# Nanobody edits against Devosia chlorophyllide reductase

Target, chlorophyllide reductase from Devosia (possibly a single domain): MSPALKPVLFAALLSLTPTLAVAQTASSTDTGMISIAQVFELAERADGDRGARMAVTAYLAALGETTRALLQQAEARGISPVRCNTDISLTKHSVLEALHAAAPDSARWSNTPATPIIVADMFDRAGCL

Starting nanobody, numbered sequentially along the chain: QVQLVESGGGLVQAGGSLRLSCAASRRDDFFYYTAWFRQAPGKEREFVAKIRFTGRSTTYGDSVKGRFTISRDNAEYLVYLQMDSLKPEDTAVYYCAASKLYSTSDSTSAFEYWGQGTQVTVSS

Backbone model:
Amino acid sequence: MSPALKPVLFAALLSLTPTLAVAQTASSTDTGMISIAQVFELAERADGDRGARMAVTAYLAALGETTRALLQQAEARGISPVRCNTDISLTKHSVLEALHAAAPDSARWSNTPATPIIVADMFDRAGCL
Amino acid sequence: QVQLVESGGGLVQAGGSLRLSCAASRRDDFFYYTAWFRQAPGKEREFVAKIRFTGRSTTYGDSVKGRFTISRDNAEYLVYLQMDSLKPEDTAVYYCAASKLYSTSDSTSAFEYWGQGTQVTVSS
């Protein structure tokens, strides 16, 4: 009497159920750029999540440092695309303020690139022409 | 493909006002600058005004400074040109233009995207 193996195997091994609901994580834009939604999510999580805090800090530091380094090289060669009244700078606060101002409609956050907005805000606040 | 569409042109008496609007078709790109140019018959295209996407930096051509105001509505993704104290010499086709480049130039070569233009006629 060995008929039991077939029904047990058929019932027990069907993991055809979809994976459980995935925690919603902000995605990059359709072109693979860091989205406004990703920056807001990281900033929101940063107080309680060391990984998120390190990620947003590294992103903003790299943005500011790279922009400043490129401008310094361009100025030294007389080819700077802009002329500024003060040094460029950014803070977490100025970044979030700029992103909210540029895209007040949250429906657009997941497919709007954050980096170009932050760079333009740095130039605007520094009085670049 | 990005397209710019102007609206609000027409016929107006000298001393009157018009407001032009510029709308972009949607992609997830954004423009650092949006500008207005104008072209009167037999003349080259003339810079009128430009605005940075933040709304905080504006530049005007000398002939319109103090009479024209460029502004934007980021929630609706529109750029406006308010034209006050209109003169017959303001008669032209007005073009919306936009750029994804960091450029301080006011020349037409600084702008990659252009609308079809809208006619503004100011009668005396």

All structures and outcomes here were computed, and none was measured.

## Trial 1: Arg52→Gly

Incorporating Arg52→Gly was predicted to boost affinity greatly, and it became the running best. This CDR2 arginine had formed a salt bridge with target Asp124 and a hydrogen bond to the Cys128 backbone. Glycine made no lasting contact, but the nanobody shifted: its Tyr33 took up a hydrogen bond to Asp124 as its Arg56 let go, and its Phe30 and Phe53 reached target Ala102 and Ala98, respectively. Removing the long side chain probably allowed a better overall fit.

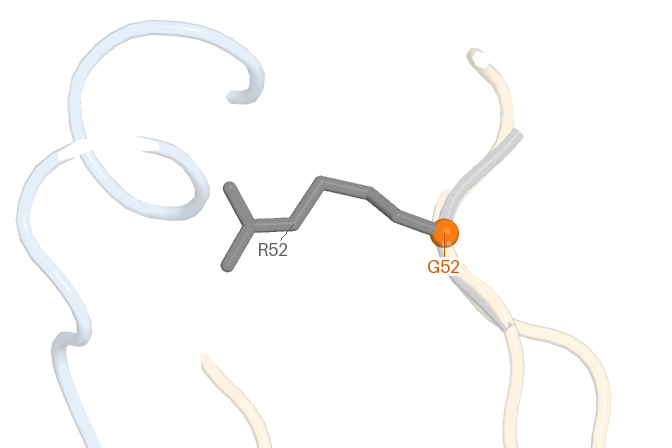
Arg52→Gly, with the old binder laid onto the new pose; close-ups show old side chains gray, new ones orange and target residues blue, though none is near enough here. Dashes in these pictures mark polar contacts in a single prediction; the text follows the consensus of the predictions, so the two can differ.

## Trial 2: Thr54→Ile

With Thr54→Ile engineered in, the target was expected to find the binder a looser partner. In CDR2, threonine had rested against target Ala98 and Ala101, whereas isoleucine kept only Ala98. The bond from binder Tyr33 to target Asp124 also disappeared, suggesting that extra bulk disturbed a close fit.

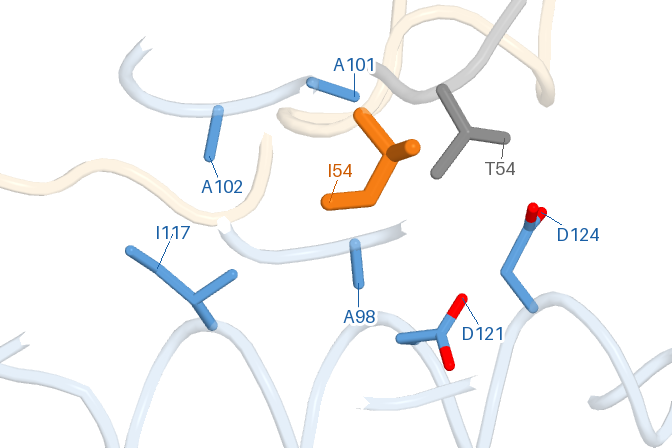
Thr54→Ile beside target Ala98, Ala101, Ala102, Ile117, Asp121 and Asp124.

## Trial 3: Tyr32→Glu

Against the running best, Tyr32→Glu lost heavily on predicted binding. The CDR1 tyrosine had covered target Pro116 and Ala120 and hydrogen-bonded to the Pro116 backbone. The variant could not be placed reliably, plausibly because a carboxylate suited that nonpolar patch poorly.

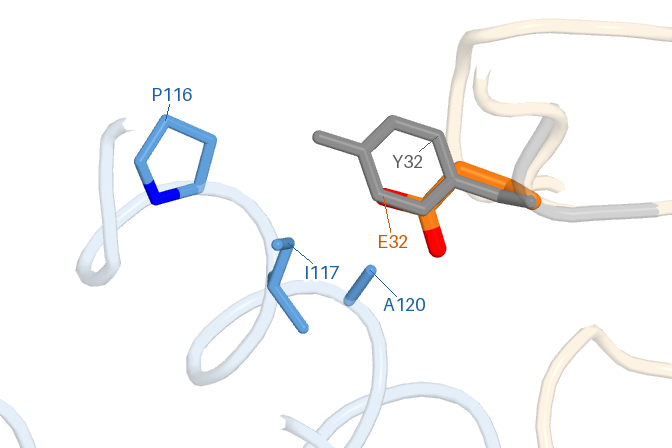
Tyr32→Glu laid onto the earlier pose, near target Pro116, Ile117 and Ala120.

## Trial 4: Ser57→Tyr

With Ser57→Tyr, the modelled binder appeared to hold the target far less tightly. The CDR2 serine had hydrogen-bonded to target Asp124, and the variant had no dependable binding mode. Tyrosine also carries a hydroxyl, but its ring probably held that group too far out to replace serine's.

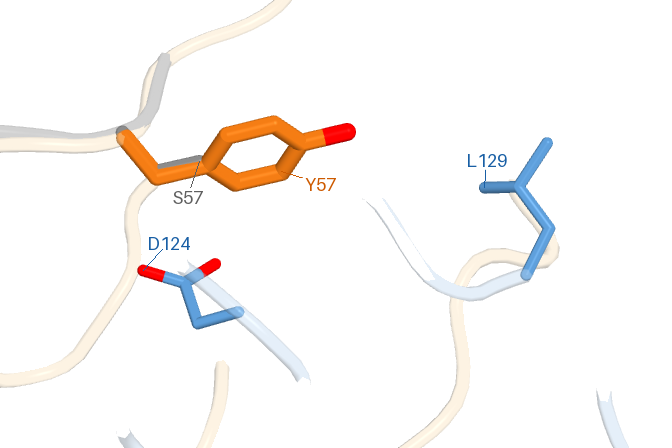
Ser57→Tyr laid onto the earlier pose, near target Asp124 and Leu129.

## Trial 5: Phe53→Tyr

For the Phe53→Tyr variant, predicted affinity declined sharply. The CDR2 phenylalanine had nestled among target Ala98, Ala102, Ile117, Ala120 and Asp121, of which tyrosine retained Ala102 and Ile117. The binder shifted, breaking its Tyr33 bond to target Asp124 and its Arg56 salt bridge to Glu97. This mostly nonpolar site may have had no room or partner for a hydroxyl.

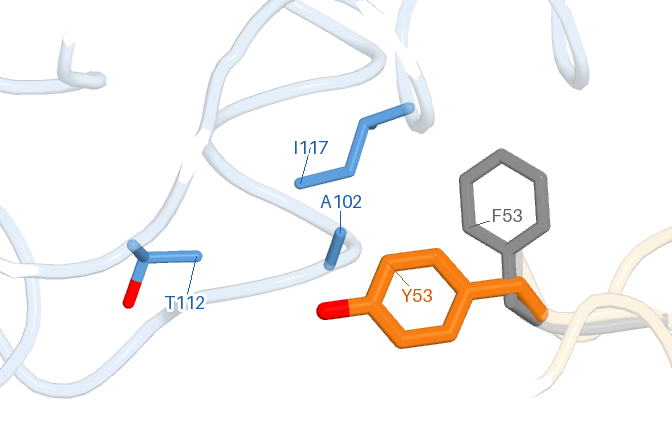
Phe53→Tyr near target Ala102, Thr112 and Ile117, with the old binder laid onto the new pose.

## Trial 6: Ser103→Asp

With Ser103→Asp in place, computed binding fell. The CDR3 serine had touched target Cys128, while aspartate found no stable partner, and neighbouring binder Tyr102 lost target Val119. A charged group was probably a poor match for this hydrophobic edge of the site.

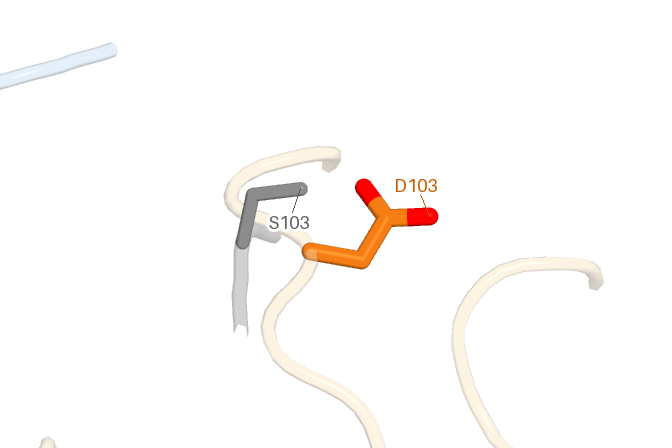
Ser103→Asp, with the old binder laid onto the new pose and no target residue near enough to draw.

## Trial 7: Arg27→Ser

Incorporating Arg27→Ser reduced predicted affinity. The backbone of this CDR1 residue had hydrogen-bonded to target Arg108, which serine only grazed. Binder Tyr33 lost target Asp124 and Tyr102 lost Val119, despite new polar contacts elsewhere. Since serine offers the same backbone groups, the effect was probably indirect, through loop shape.

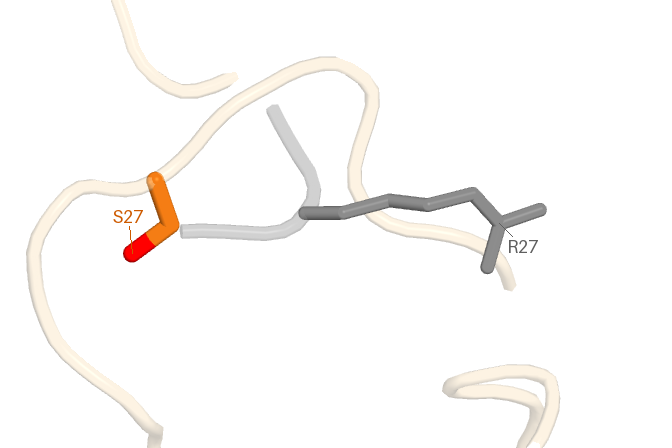
Arg27→Ser, with the old binder laid onto the new pose and no target residue within drawing range.

## Trial 8: Tyr33→Leu

Once Tyr33→Leu was introduced, the target was predicted to find the binder a weaker partner. The CDR1 tyrosine had both leaned on target Asp124 and hydrogen-bonded to it. Leucine, shorter and lacking a hydroxyl, made no persistent contact, which supported the inference that this pairing mattered.

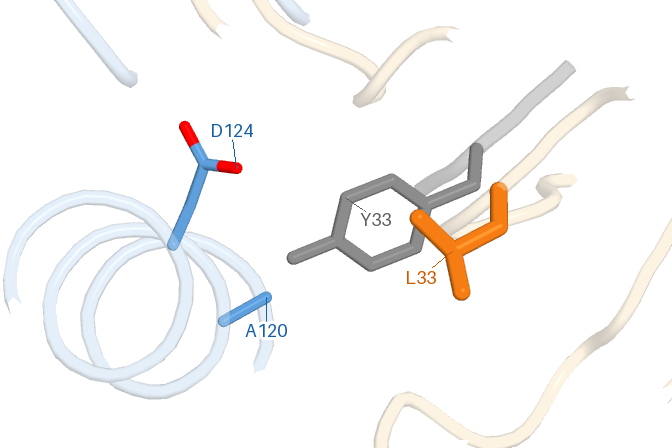
Tyr33→Leu beside target Ala120 and Asp124.

## Trial 9: Thr104→Asp, Asp106→Thr and Thr108→Val

Against the running best, Thr104→Asp, Asp106→Thr and Thr108→Val together lost badly on computed binding. Of these CDR3 residues, only Thr104 had brushed the target, at Cys128 and Leu129. The variant's placement was uncertain; such sparse earlier contacts did not explain the loss, and no edit could be singled out.

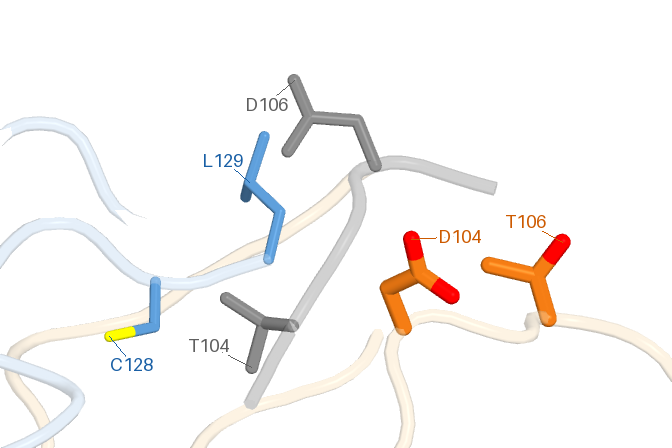
Thr104→Asp and Asp106→Thr, with target Cys128 and Leu129.

## Trial 10: Phe30→Met, Phe53→Trp and Arg56→Asn

With Phe30→Met, Phe53→Trp and Arg56→Asn, the binder appeared much weaker in the prediction. Both phenylalanines had lain against target Ala102 and Ile117, and the arginine had paired with target Glu97. No trustworthy complex emerged. Crowding by tryptophan or the missing salt bridge could have contributed, but their effects were inseparable.

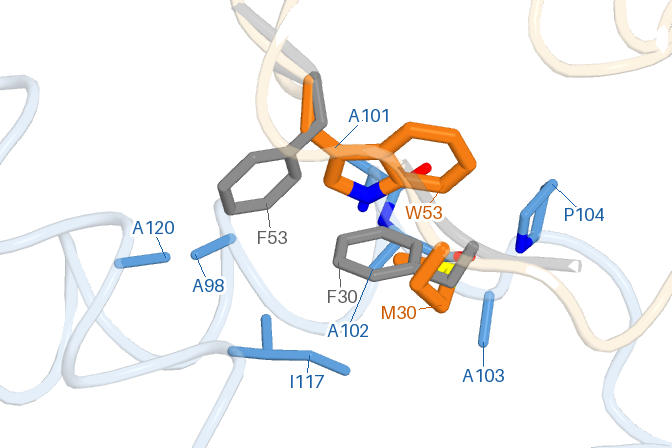
Phe53→Trp and Phe30→Met laid onto the earlier pose, near target residues including Ala98, Ala102, Ile117 and Ala120.

## Trial 11: Tyr32→Met, Lys50→Asp and Phe53→Pro

For the variant with Tyr32→Met, Lys50→Asp and Phe53→Pro, predicted affinity dropped steeply. It found no convincing position on the target. Lys50 had made no regular contact, but the other edits removed rings from target Pro116, Ile117 and Ala120, and proline may have distorted CDR2. Any of the edits could have been responsible.

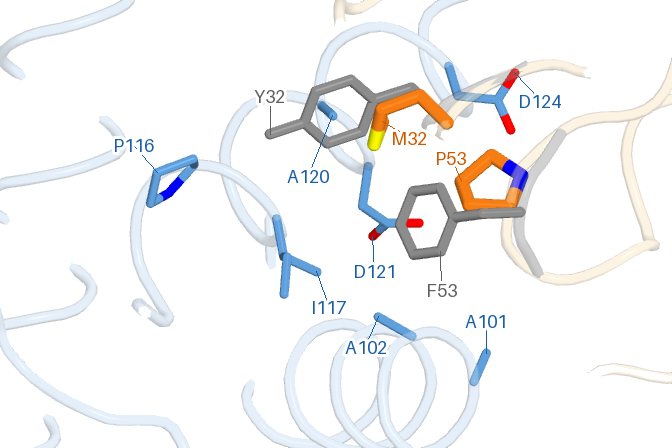
Phe53→Pro and Tyr32→Met laid onto the earlier pose, near target residues including Ala102, Pro116, Ile117 and Ala120.

## Trial 12: Phe53→Leu

With Phe53→Leu in place, predicted binding rose markedly, and this edit joined Arg52→Gly in the running best. Leucine kept only target Ala102 and Ile117, while binder Phe30 gained target Thr112 and framework Asn74 gained Ala102. Tyrosine at position 53 had kept the same partners, so these alone did not explain the gain. A smaller, nonpolar side chain probably let the surfaces settle together while preserving the Tyr33 and Arg56 interactions.

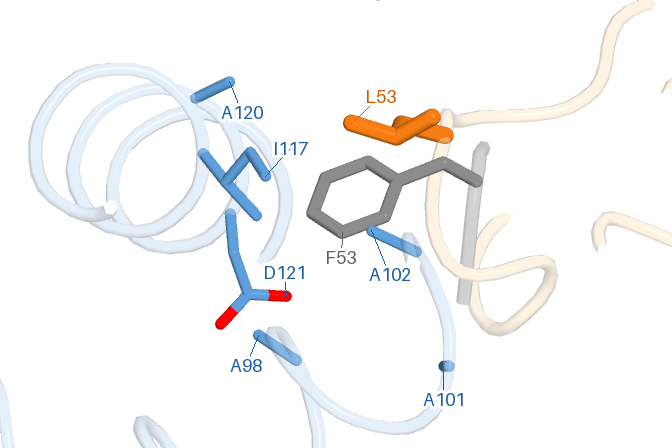
Phe53→Leu among target Ala98, Ala101, Ala102, Ile117, Ala120 and Asp121.

## Trial 13: Phe30→Tyr

Incorporating Phe30→Tyr left predicted affinity about the same, and the edit was not kept. The CDR1 phenylalanine had touched target Ala102, Arg108, Thr112 and Ile117; tyrosine reached only Thr112. Those lost contacts apparently contributed little.

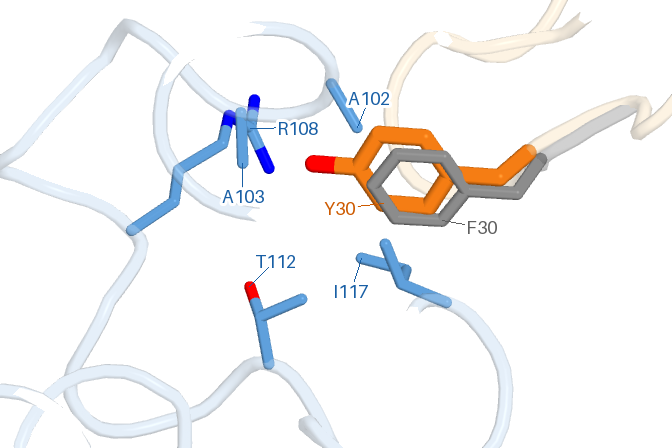
Phe30→Tyr beside target Ala102, Ala103, Arg108, Thr112 and Ile117.

## Trial 14: Arg56→Glu

With Arg56→Glu built in, the target was expected to find the binder a looser partner. The CDR2 arginine had formed salt bridges with target Glu97 and Asp121, despite lying close to Arg125. Glutamate gave these up and put a like charge near Glu97, suggesting that the acidic residues set this position's preference.

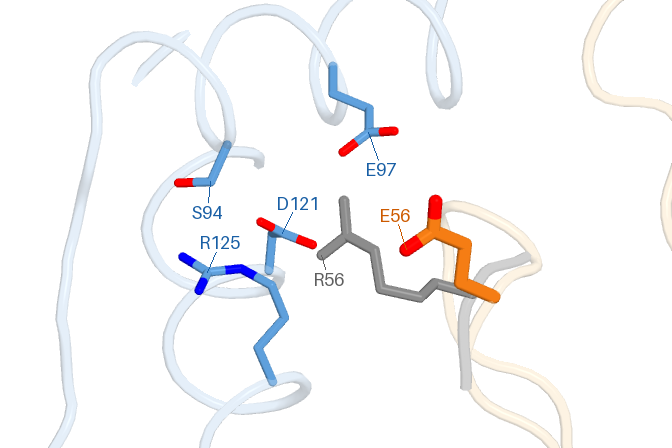
Arg56→Glu near target Ser94, Glu97, Asp121 and Arg125.

## Trial 15: Phe30→Leu, Tyr32→Arg and Thr54→Ser

Against the running best, Phe30→Leu, Tyr32→Arg and Thr54→Ser lost by a wide predicted margin. The variant could not be docked with confidence. Replacing the ring over target Pro116 and Ala120 with a charge echoed Tyr32→Glu. However, Phe30's contacts and Thr54's fit against target Ala98, Ala101 and Asp121 were also at stake, so the cause remained open.

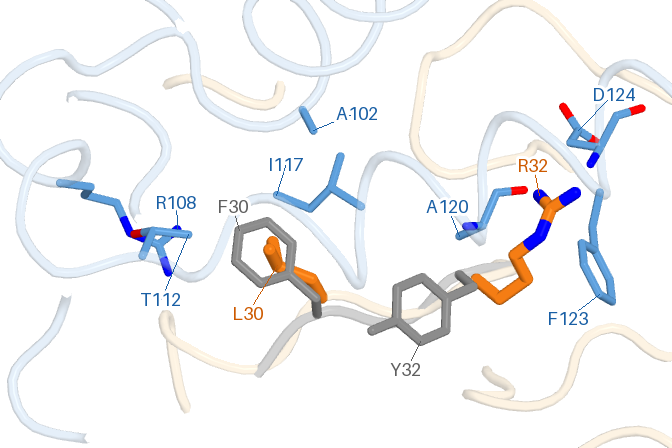
Phe30→Leu and Tyr32→Arg laid onto the earlier pose, near target residues including Ala102, Arg108, Ile117 and Ala120.

## Trial 16: Thr54→Leu

With Thr54→Leu, the modelled binder appeared to bind far less tightly. Leucine kept target Ala98 and Asp121 but traded Ala101 for Ala102. Binder Tyr33 came away from target Asp124, and Arg56 from Glu97. As with isoleucine, a larger hydrophobic side chain here seemed to disrupt the surrounding polar contacts.

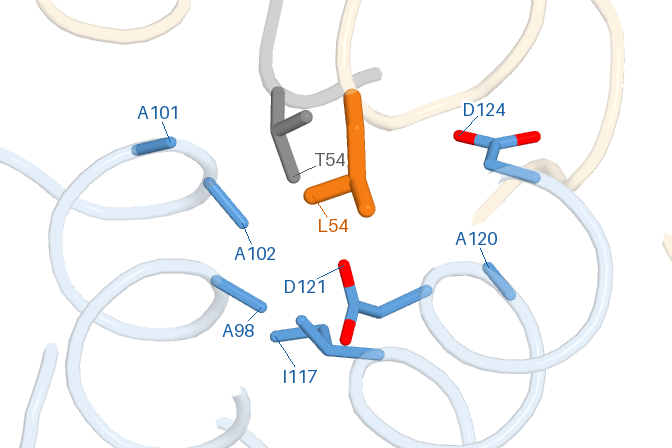
Thr54→Leu among target Ala98, Ala101, Ala102, Ile117, Ala120, Asp121 and Asp124.

## Trial 17: Phe30→Ser, Ser103→Trp and Thr104→Ser

For the variant with Phe30→Ser, Ser103→Trp and Thr104→Ser, predicted affinity improved, and all were carried forward. Binder Ser103 had touched target Cys128 and Leu129, and tryptophan extended that coverage to Pro81, Val82 and Phe123. Ser30 gave up phenylalanine's contacts, while Ser104, like threonine, only skimmed Cys128 and Leu129. Broader hydrophobic contact was a plausible explanation, though no variant isolated any of these edits.

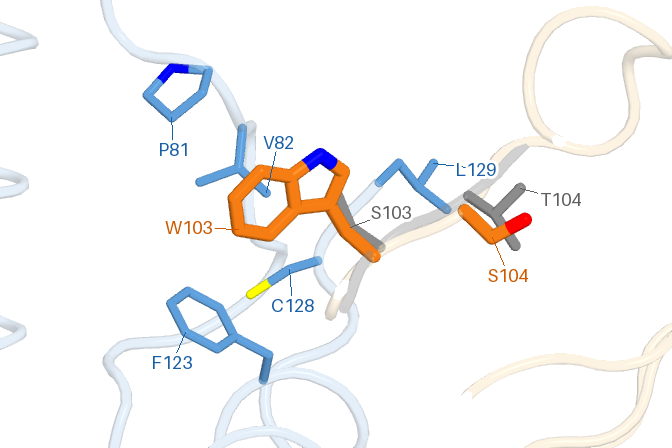
Ser103→Trp and Thr104→Ser beside target Pro81, Val82, Phe123, Cys128 and Leu129.

## The overall best design

The best design combined Phe30→Ser, Arg52→Gly, Phe53→Leu, Ser103→Trp and Thr104→Ser. It was predicted to bind far better than the starting nanobody, with a confidently modelled interface.

Final sequence: QVQLVESGGGLVQAGGSLRLSCAASRRDDSFYYTAWFRQAPGKEREFVAKIGLTGRSTTYGDSVKGRFTISRDNAEYLVYLQMDSLKPEDTAVYYCAASKLYWSSDSTSAFEYWGQGTQVTVSS

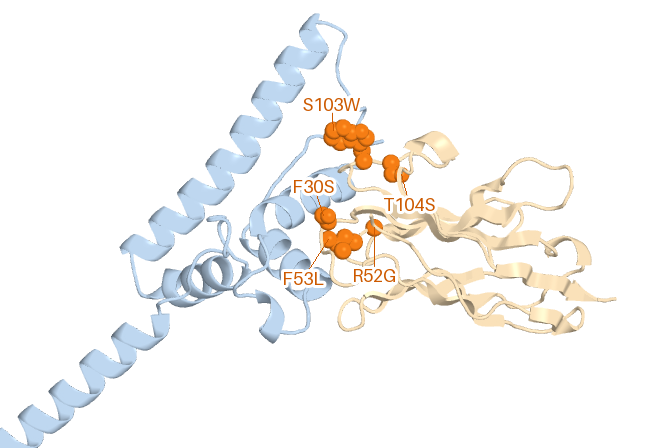
The final complex, with the target pale blue, the binder pale orange and side chains that differ from the start as orange spheres.

## What the predictions favored

On the target's nonpolar helical surface, the predictions favored a close fit: binder Leu53 against Ala102 and Ile117, compact Thr54 against Ala98 and Ala101, and the Tyr32 ring over Pro116 and Ala120. Glycine at binder position 52 seemed to make room for this arrangement.

The target's acidic residues were best served by hydroxyls from binder Tyr33 and Ser57 at Asp124, and by the positive charge of Arg56 at Glu97 and Asp121. In CDR3, aromatic Tyr102 and Trp103 covered the patch around target Phe123, although tryptophan's benefit was seen only in combination. Framework Asn74 and Tyr77 hydrogen-bonded to the target's Ala101 backbone and Arg108, respectively, but were never varied. Binder position 30 appeared tolerant.

The predictions argued against acidic side chains at binder positions 32, 56 and 103, tyrosine at 53 or 57, larger hydrophobic residues at 54, serine at 27, and edits that separated binder Tyr33 from target Asp124.